# Fitting a nanobody to a mixed surface on PrpR

An exposed strand edge flanked by helices posed a mixed chemical problem: backbone groups needed hydrogen-bond partners, while nonpolar patches lay beside charges that are costly to strip of water. This surface belonged to a PrpR N-terminal domain-containing protein from Clostridioides difficile, and the binder was a nanobody. All structures and binding effects here were inferred by computation, not observed.

Target sequence: MKEILVIAPTKGTYEKSIHIVKKNKYTNIDVVFGNLKEGIPLAEKSINHGTRIIISRGGTYNMLKATYNIPIVEIKVDAYDIIKSYKEVKKFQRTIWNNWI

Starting nanobody: QVQLQESGGGLVQAGGSLRLSCAASGSTDNIILTGWYRQAPGKEREFVAGITFVGTTLYADSVKGRFTISRDNAKNTVYLQMNSLKPEDTAVYYCAVSGPGVFYDDLGSPKYAKYWGQGTQVTVSS

This is the structural model for those sequences.
């Protein structure tokens, strides 16, 4: 299981997420299609298998943010927010490591 | 429930071409990946190629550059164009579909495919 999971609630987000991950050759990000109903089971499964950070959008993001204490990062506008979110994840990962050491 | 019907298999000489078709019917709205898999005698079923519901294609390394997957949404049909065929490509070819909740890295895995076709034999002679 990858450290970072994108839970994409729409076709558009899914397509853009896969494109960005492949184009930028991110090896630590996985993508899954799942709406609000599917978001909690997917998040729970992924966290139990090593996912540390979730990227999502809209209502799914809000629900995950309200449910989990791990970093939940929002895609606000388009797929370039995945790149911005990944940079934000890198910054947050450094903070997590410092707190645990 | 999804029903899958393969066609287009047959006997062909090495270097030749075949086009396989996979026609889907039933409840197709939740299909995330339609994939082609193959099983040679005495071997496990392996991924060949797949196309996601958003048009992203995936290929096994052994077929890249020789096989092309495509989709006709009006006919609910996925095609596998197989060029430059080799005797090693001899197998029963299966169409299968995966639904939501399968991680992208796992989409090609046979264990996450929900519905399978009956298979079509491809035989490539020397």
């Amino acid at each position: 299981m990858k450290e970072i999971l994108v839970i994409a609630p729409t076709k558009g987000t899914y397509e853009k997420s896969i494109h960005i991950v492949k184009k930028n050759k991110y090896t630590n990000i996985d993508v899954v299609f799942g709406n609000l109903k599917e978001g909690i089971p997917l998040a729970e499964k992924s966290i139990n298998h090593g996912t540390r950070i979730i990227i999502s959008r809209g209502g799914t993001y809000n629900m995950l943010k309200a449910t989990y204490n791990i970093p939940i990062v929002e895609i606000k506008v388009d797929a370039y927010d995945i790149i911005k979110s990944y940079k934000e994840v890198k910054k947050f990962q450094r903070t997590i490591w410092n707190n645990w050491i | 429930q999804v029903q899958l019907q393969e066609s287009g298999g047959g006997l062909v000489q090495a270097g030749g071409s075949l086009r396989l078709s996979c026609a889907a019917s039933g409840s197709t709205d939740n299909i995330i990946l339609t994939g082609w898999y193959r099983q040679a005698p005495g071997k496990e079923r392996e991924f060949v190629a797949g196309i996601t519901f958003v048009g992203t294609t995936l290929y096994a390394d052994s077929v890249k550059g020789r096989f092309t997957i495509s989709r006709d949404n009006a006919k609910n049909t996925v095609y596998l164009q197989m060029n430059s065929l080799k005797p090693e490509d001899t197998a029963v070819y299966y169409c299968a579909v995966s639904g939501p909740g399968v991680f992208y890295d796992d989409l090609g895995s046979p264990k996450y495919a929900k519905y399978w076709g009956q298979g079509t034999q491809v035989t490539v002679s020397s």

Numbering runs sequentially along each chain, without an antibody scheme. Every edit was made in the binder's recognition loops, CDR1 to CDR3, and each mutant was compared with the running best, initially the starting nanobody.

## 1. Positions 103 and 104

With arginine in place of Phe103 and alanine in place of Tyr104, both in CDR3, the modelled interface deteriorated. Phe103 had packed against target Met1, Leu5 and Val32; arginine kept only Met1 of these but formed a salt bridge with target Asp30. Alanine retained the backbone hydrogen bond to target Val31, yet lost tyrosine's packing on Ile18 and Val31 and its bond to Asp30. The new charge pair apparently could not offset these losses.

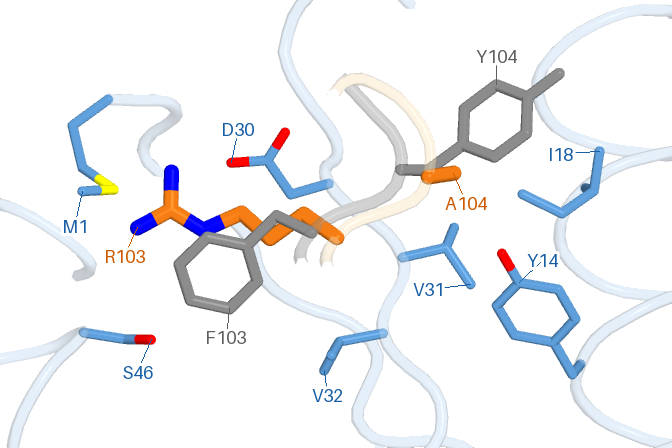
Arg103 and Ala104 near target Met1, Ile18, Asp30 and Val31, with old side chains gray, new ones orange and target residues blue. Dashes in these pictures mark polar contacts in a single prediction; the text goes by what most predictions agree on, which may be fewer bonds.

## 2. Positions 53 and 104

Tyrosine in place of Phe53 (CDR2), with lysine in place of Tyr104, ranked far worse. No reliable pose emerged. Phe53 had rested on target Lys11, Tyr14 and Phe33, so both edits added polarity where rings had packed.

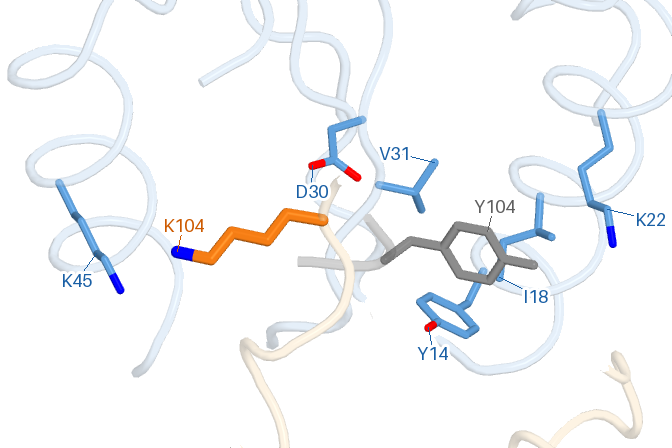
Lys104, overlaid on the earlier pose, near target Ile18, Lys22 and Val31.

## 3. Positions 57 and 107

Proline in place of Thr57 (CDR2) and phenylalanine in place of Leu107 (CDR3) were predicted to impair binding severely. The original residues only grazed target Lys22 and Tyr14, respectively, so contacts did not explain the uncertain pose. Proline may have strained its loop.

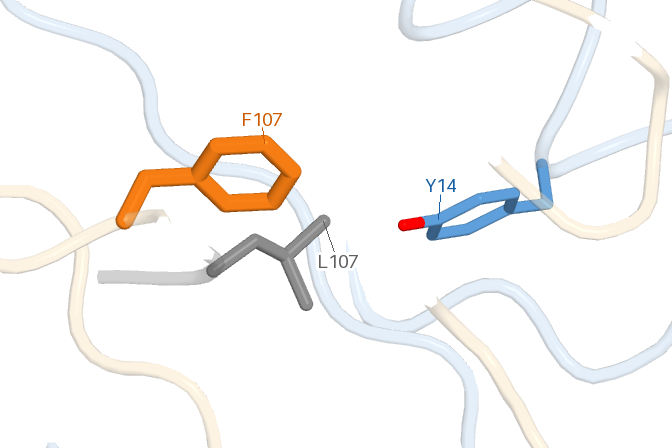
Phe107, overlaid on the earlier pose, beside target Tyr14.

## 4. Positions 103 and 107

Histidine in place of Phe103 and serine in place of Leu107 made a much poorer predicted binder. It had no dependable placement. Histidine, smaller and more polar, may have covered target Met1, Leu5 and Val32 less well, though serine could also have contributed.

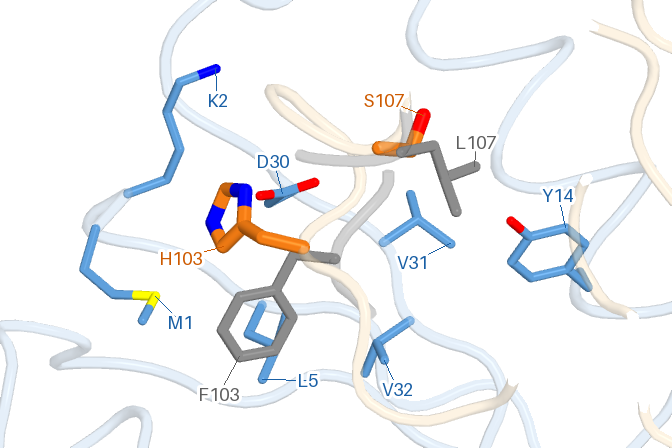
His103 and Ser107, overlaid on the earlier pose, with target Met1, Leu5, Tyr14 and Val32.

## 5. Positions 56 and 104

The mutant with glutamine in place of Thr56 (CDR2) and isoleucine in place of Tyr104 ranked worse. Threonine had only brushed target Ile18 and Lys22, whereas glutamine packed on Ile18 and hydrogen-bonded to Tyr14. However, the pose shifted, isoleucine made no lasting contact, and binder Asp105 lost its salt bridge to target Lys2. Hydrophobicity alone seemed insufficient at 104.

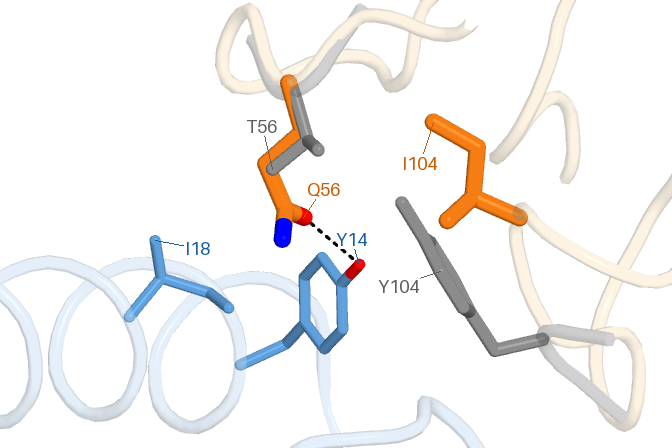
Ile104 and Gln56 near target Tyr14 and Ile18, with the old binder overlaid on the new pose.

## 6. Positions 103 and 107

Arginine in place of Phe103 and phenylalanine in place of Leu107 left predicted binding essentially unchanged. Arginine gave up target Val32 but packed on Met1 and Leu5, paired with Asp30 and hydrogen-bonded to Ser46. Phe107 still only skimmed target Tyr14. This tolerance cast suspicion on their earlier partners, Ala104 and Pro57. The running best stayed the same.

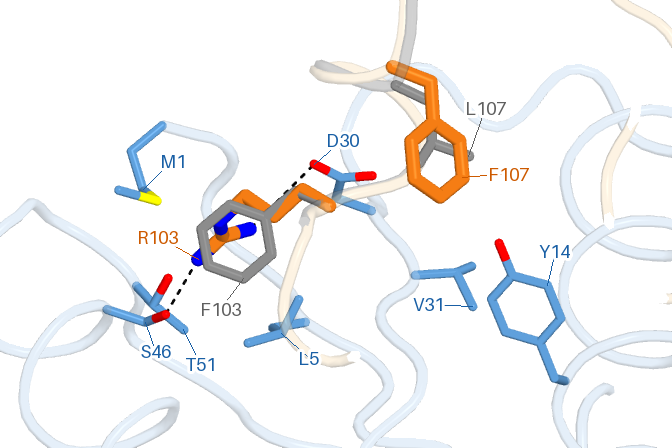
Arg103 and Phe107 with target Met1, Leu5, Tyr14, Asp30 and Ser46.

## 7. Positions 100 and 107

Leucine in place of Pro100 and arginine in place of Leu107, both in CDR3, were expected to reduce affinity sharply. The pose became uncertain, although proline had only lightly touched target Phe33 and Glu38. Its rigidity may have mattered more than its contacts.

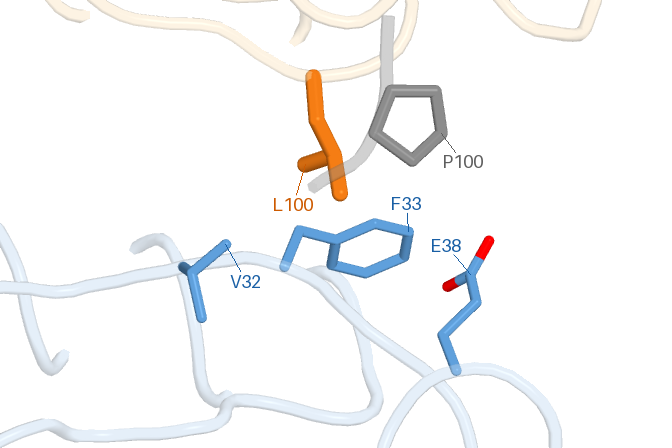
Leu100, overlaid on the earlier pose, near target Val32, Phe33 and Glu38.

## 8. Positions 32 and 103

With methionine in place of Ile32 (CDR1) and arginine in place of Phe103, the modelled interface deteriorated greatly. No convincing pose remained. Since Arg103 had been tolerated in mutant 6, the likelier cause was exchanging branched isoleucine, which packed on target Phe33, for a more flexible chain.

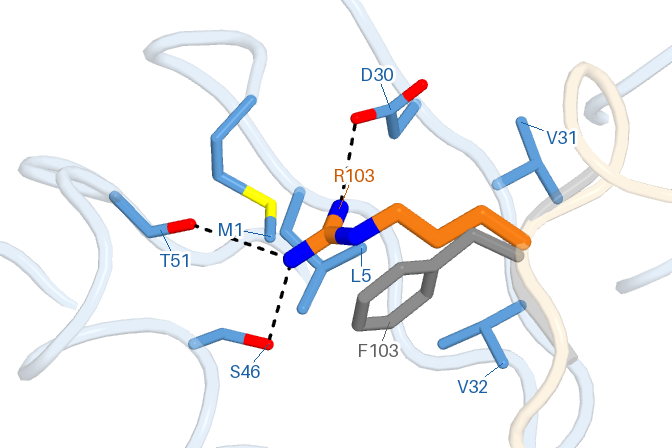
Arg103 among target Met1, Leu5, Asp30 and Val32.

## 9. Positions 103 and 105

Tryptophan in place of Phe103, together with lysine in place of Asp105 (CDR3), ranked far worse. The binder could not be placed reliably. Tryptophan may have crowded its patch, while lysine put a positive charge where aspartate had paired with target Lys2.

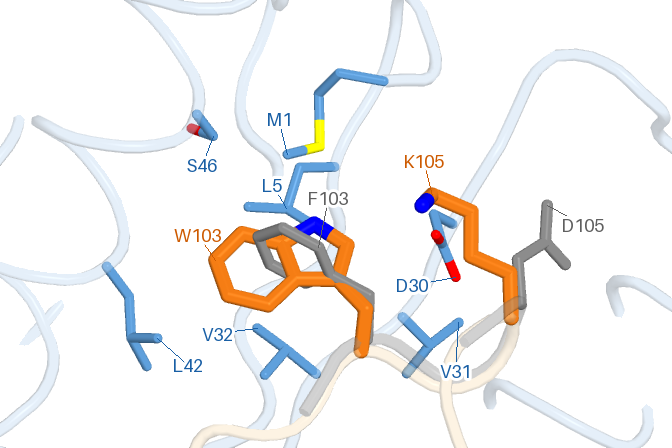
Trp103 and Lys105 near target Met1, Leu5, Asp30 and Val32.

## 10. Positions 103 and 104

A much poorer predicted binder resulted from serine in place of Phe103 and tryptophan in place of Tyr104. Its pose was unresolved. Serine offered little to cover target Leu5 and Val32, and tryptophan may have fitted poorly against Ile18 and Val31.

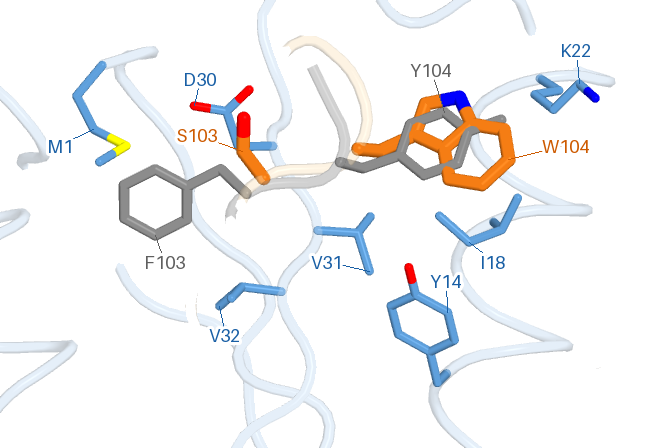
Trp104 and Ser103 with target Met1, Ile18, Val31 and Val32.

## 11. Positions 54 and 102

Threonine in place of Val54 (CDR2) and isoleucine in place of Val102 (CDR3) were predicted to impair binding greatly. Val54 had packed on target Lys11, Tyr14 and Glu15, while Val102 just reached Val31 and Val32. Contacts did not reveal why such modest edits left no trustworthy pose.

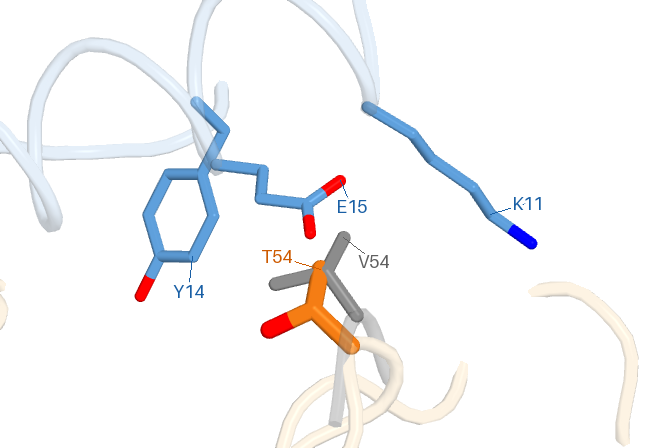
Thr54 beside target Lys11, Tyr14 and Glu15.

## 12. Positions 32 and 104

Leucine in place of Ile32 and glycine in place of Tyr104 ranked far worse. The placement was again unreliable. Leucine altered the shape presented to target Phe33, while glycine removed the ring and may have loosened the backbone that bonded to Val31.

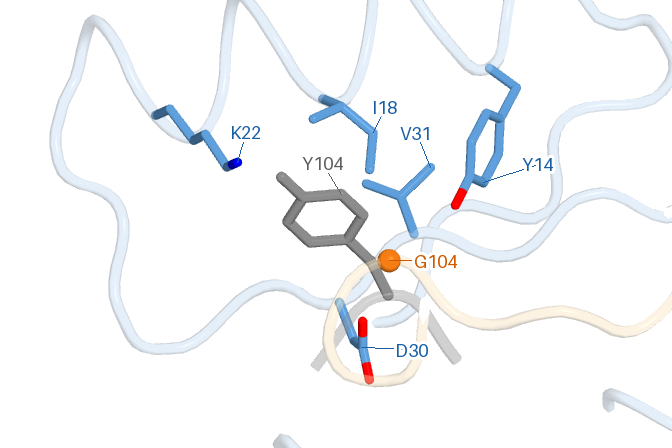
Gly104 near target Ile18, Asp30 and Val31.

## 13. Positions 54 and 105

With threonine in place of Val54 and serine in place of Asp105, the modelled interface improved. Aspartate had paired with target Lys2 but also sat against the like charge of target Asp30. Serine surrendered the salt bridge, kept the backbone hydrogen bond to Asp30 and added another bond to it. Threonine retained only target Glu15, and binder Phe103 lost target Leu5, so relief of repulsion was the plausible, though unisolated, benefit. Both edits entered the running best.

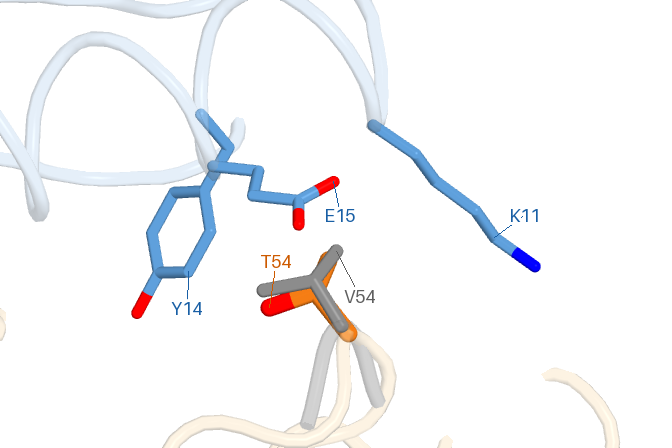
Thr54 with target Lys11, Tyr14 and Glu15.

## 14. Positions 32 and 105

Glycine in place of Ile32 and glutamate in place of Ser105 were expected to reduce affinity steeply. No credible pose was found. Glycine removed the side chain that met target Phe33, and glutamate returned a negative charge to the neighbourhood of Asp30.

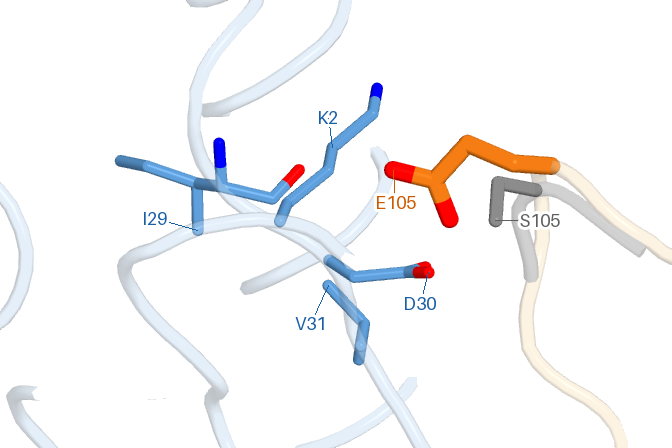
Glu105, overlaid on the earlier pose, near target Lys2 and Asp30.

## 15. Positions 53 and 105

Proline in place of Phe53, with asparagine in place of Ser105, gave a far poorer predicted binder. The pose was indeterminate. Proline was probably too compact to span target Lys11, Tyr14 and Phe33, and asparagine may not have reproduced serine's bonding to Asp30.

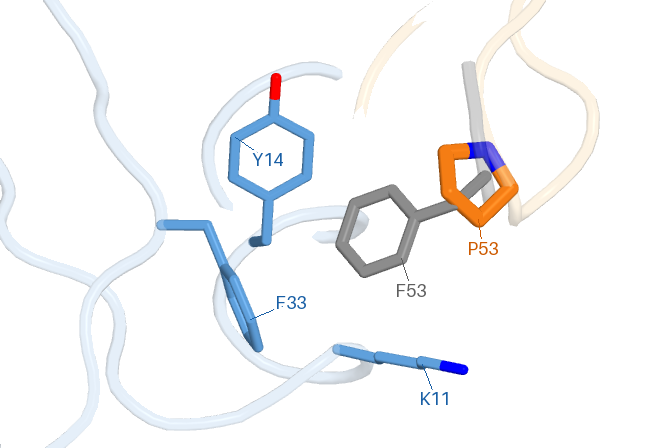
Pro53, overlaid on the earlier pose, near target Lys11, Tyr14 and Phe33.

## 16. Positions 28 and 54

Isoleucine in place of Thr28 (CDR1) and valine in place of Thr54 were predicted to improve binding. Restored valine packed on target Lys11 and Tyr14 again, as well as Glu15, plausibly because a methyl group suited that surface better than a hydroxyl. Neither residue at 28 contacted the target steadily, so its contribution was unclear. Both edits were kept.

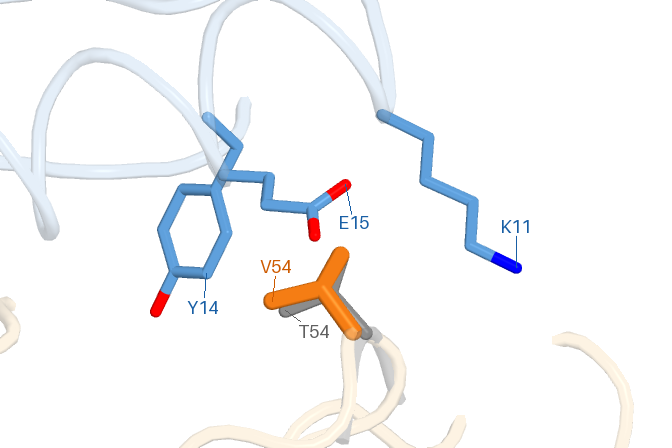
Val54 against target Lys11, Tyr14 and Glu15.

## The resulting design

Mutant 16 was the overall best, differing from the start by Ile28 and Ser105. It ranked far better than the starting nanobody, although confidence in its predicted interface was moderate.

Final nanobody: QVQLQESGGGLVQAGGSLRLSCAASGSIDNIILTGWYRQAPGKEREFVAGITFVGTTLYADSVKGRFTISRDNAKNTVYLQMNSLKPEDTAVYYCAVSGPGVFYSDLGSPKYAKYWGQGTQVTVSS

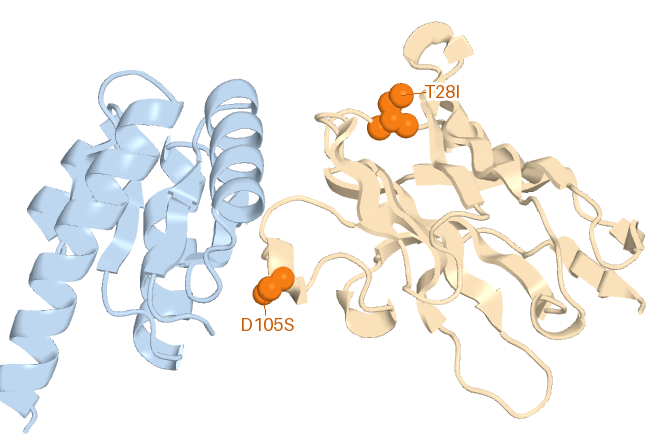
The final complex, with the target pale blue, the binder pale orange and side chains that differ from the start as orange spheres.

The predictions favored nonpolar packing around a hydrogen-bonded strand edge. Binder Tyr104 supplied a ring against target Ile18 and Val31, plus backbone bonds to Asp30 and Val31. Binder Phe103 covered target Met1, Leu5 and Val32, though arginine, which could pair with Asp30, was tolerated in one pairing. Position 105 appeared to want a small, neutral hydrogen-bond donor beside target Asp30. Branched Ile32 and aromatic Phe53 of the binder met target Phe33, while Phe53 and nonpolar Val54 covered target Lys11 and Tyr14.

Because edits came in pairs, individual blame remained uncertain. Still, the predictions argued against replacing binder Ile32, Phe53 or Tyr104, placing charge at 105, introducing proline into CDR2, or removing it from position 100.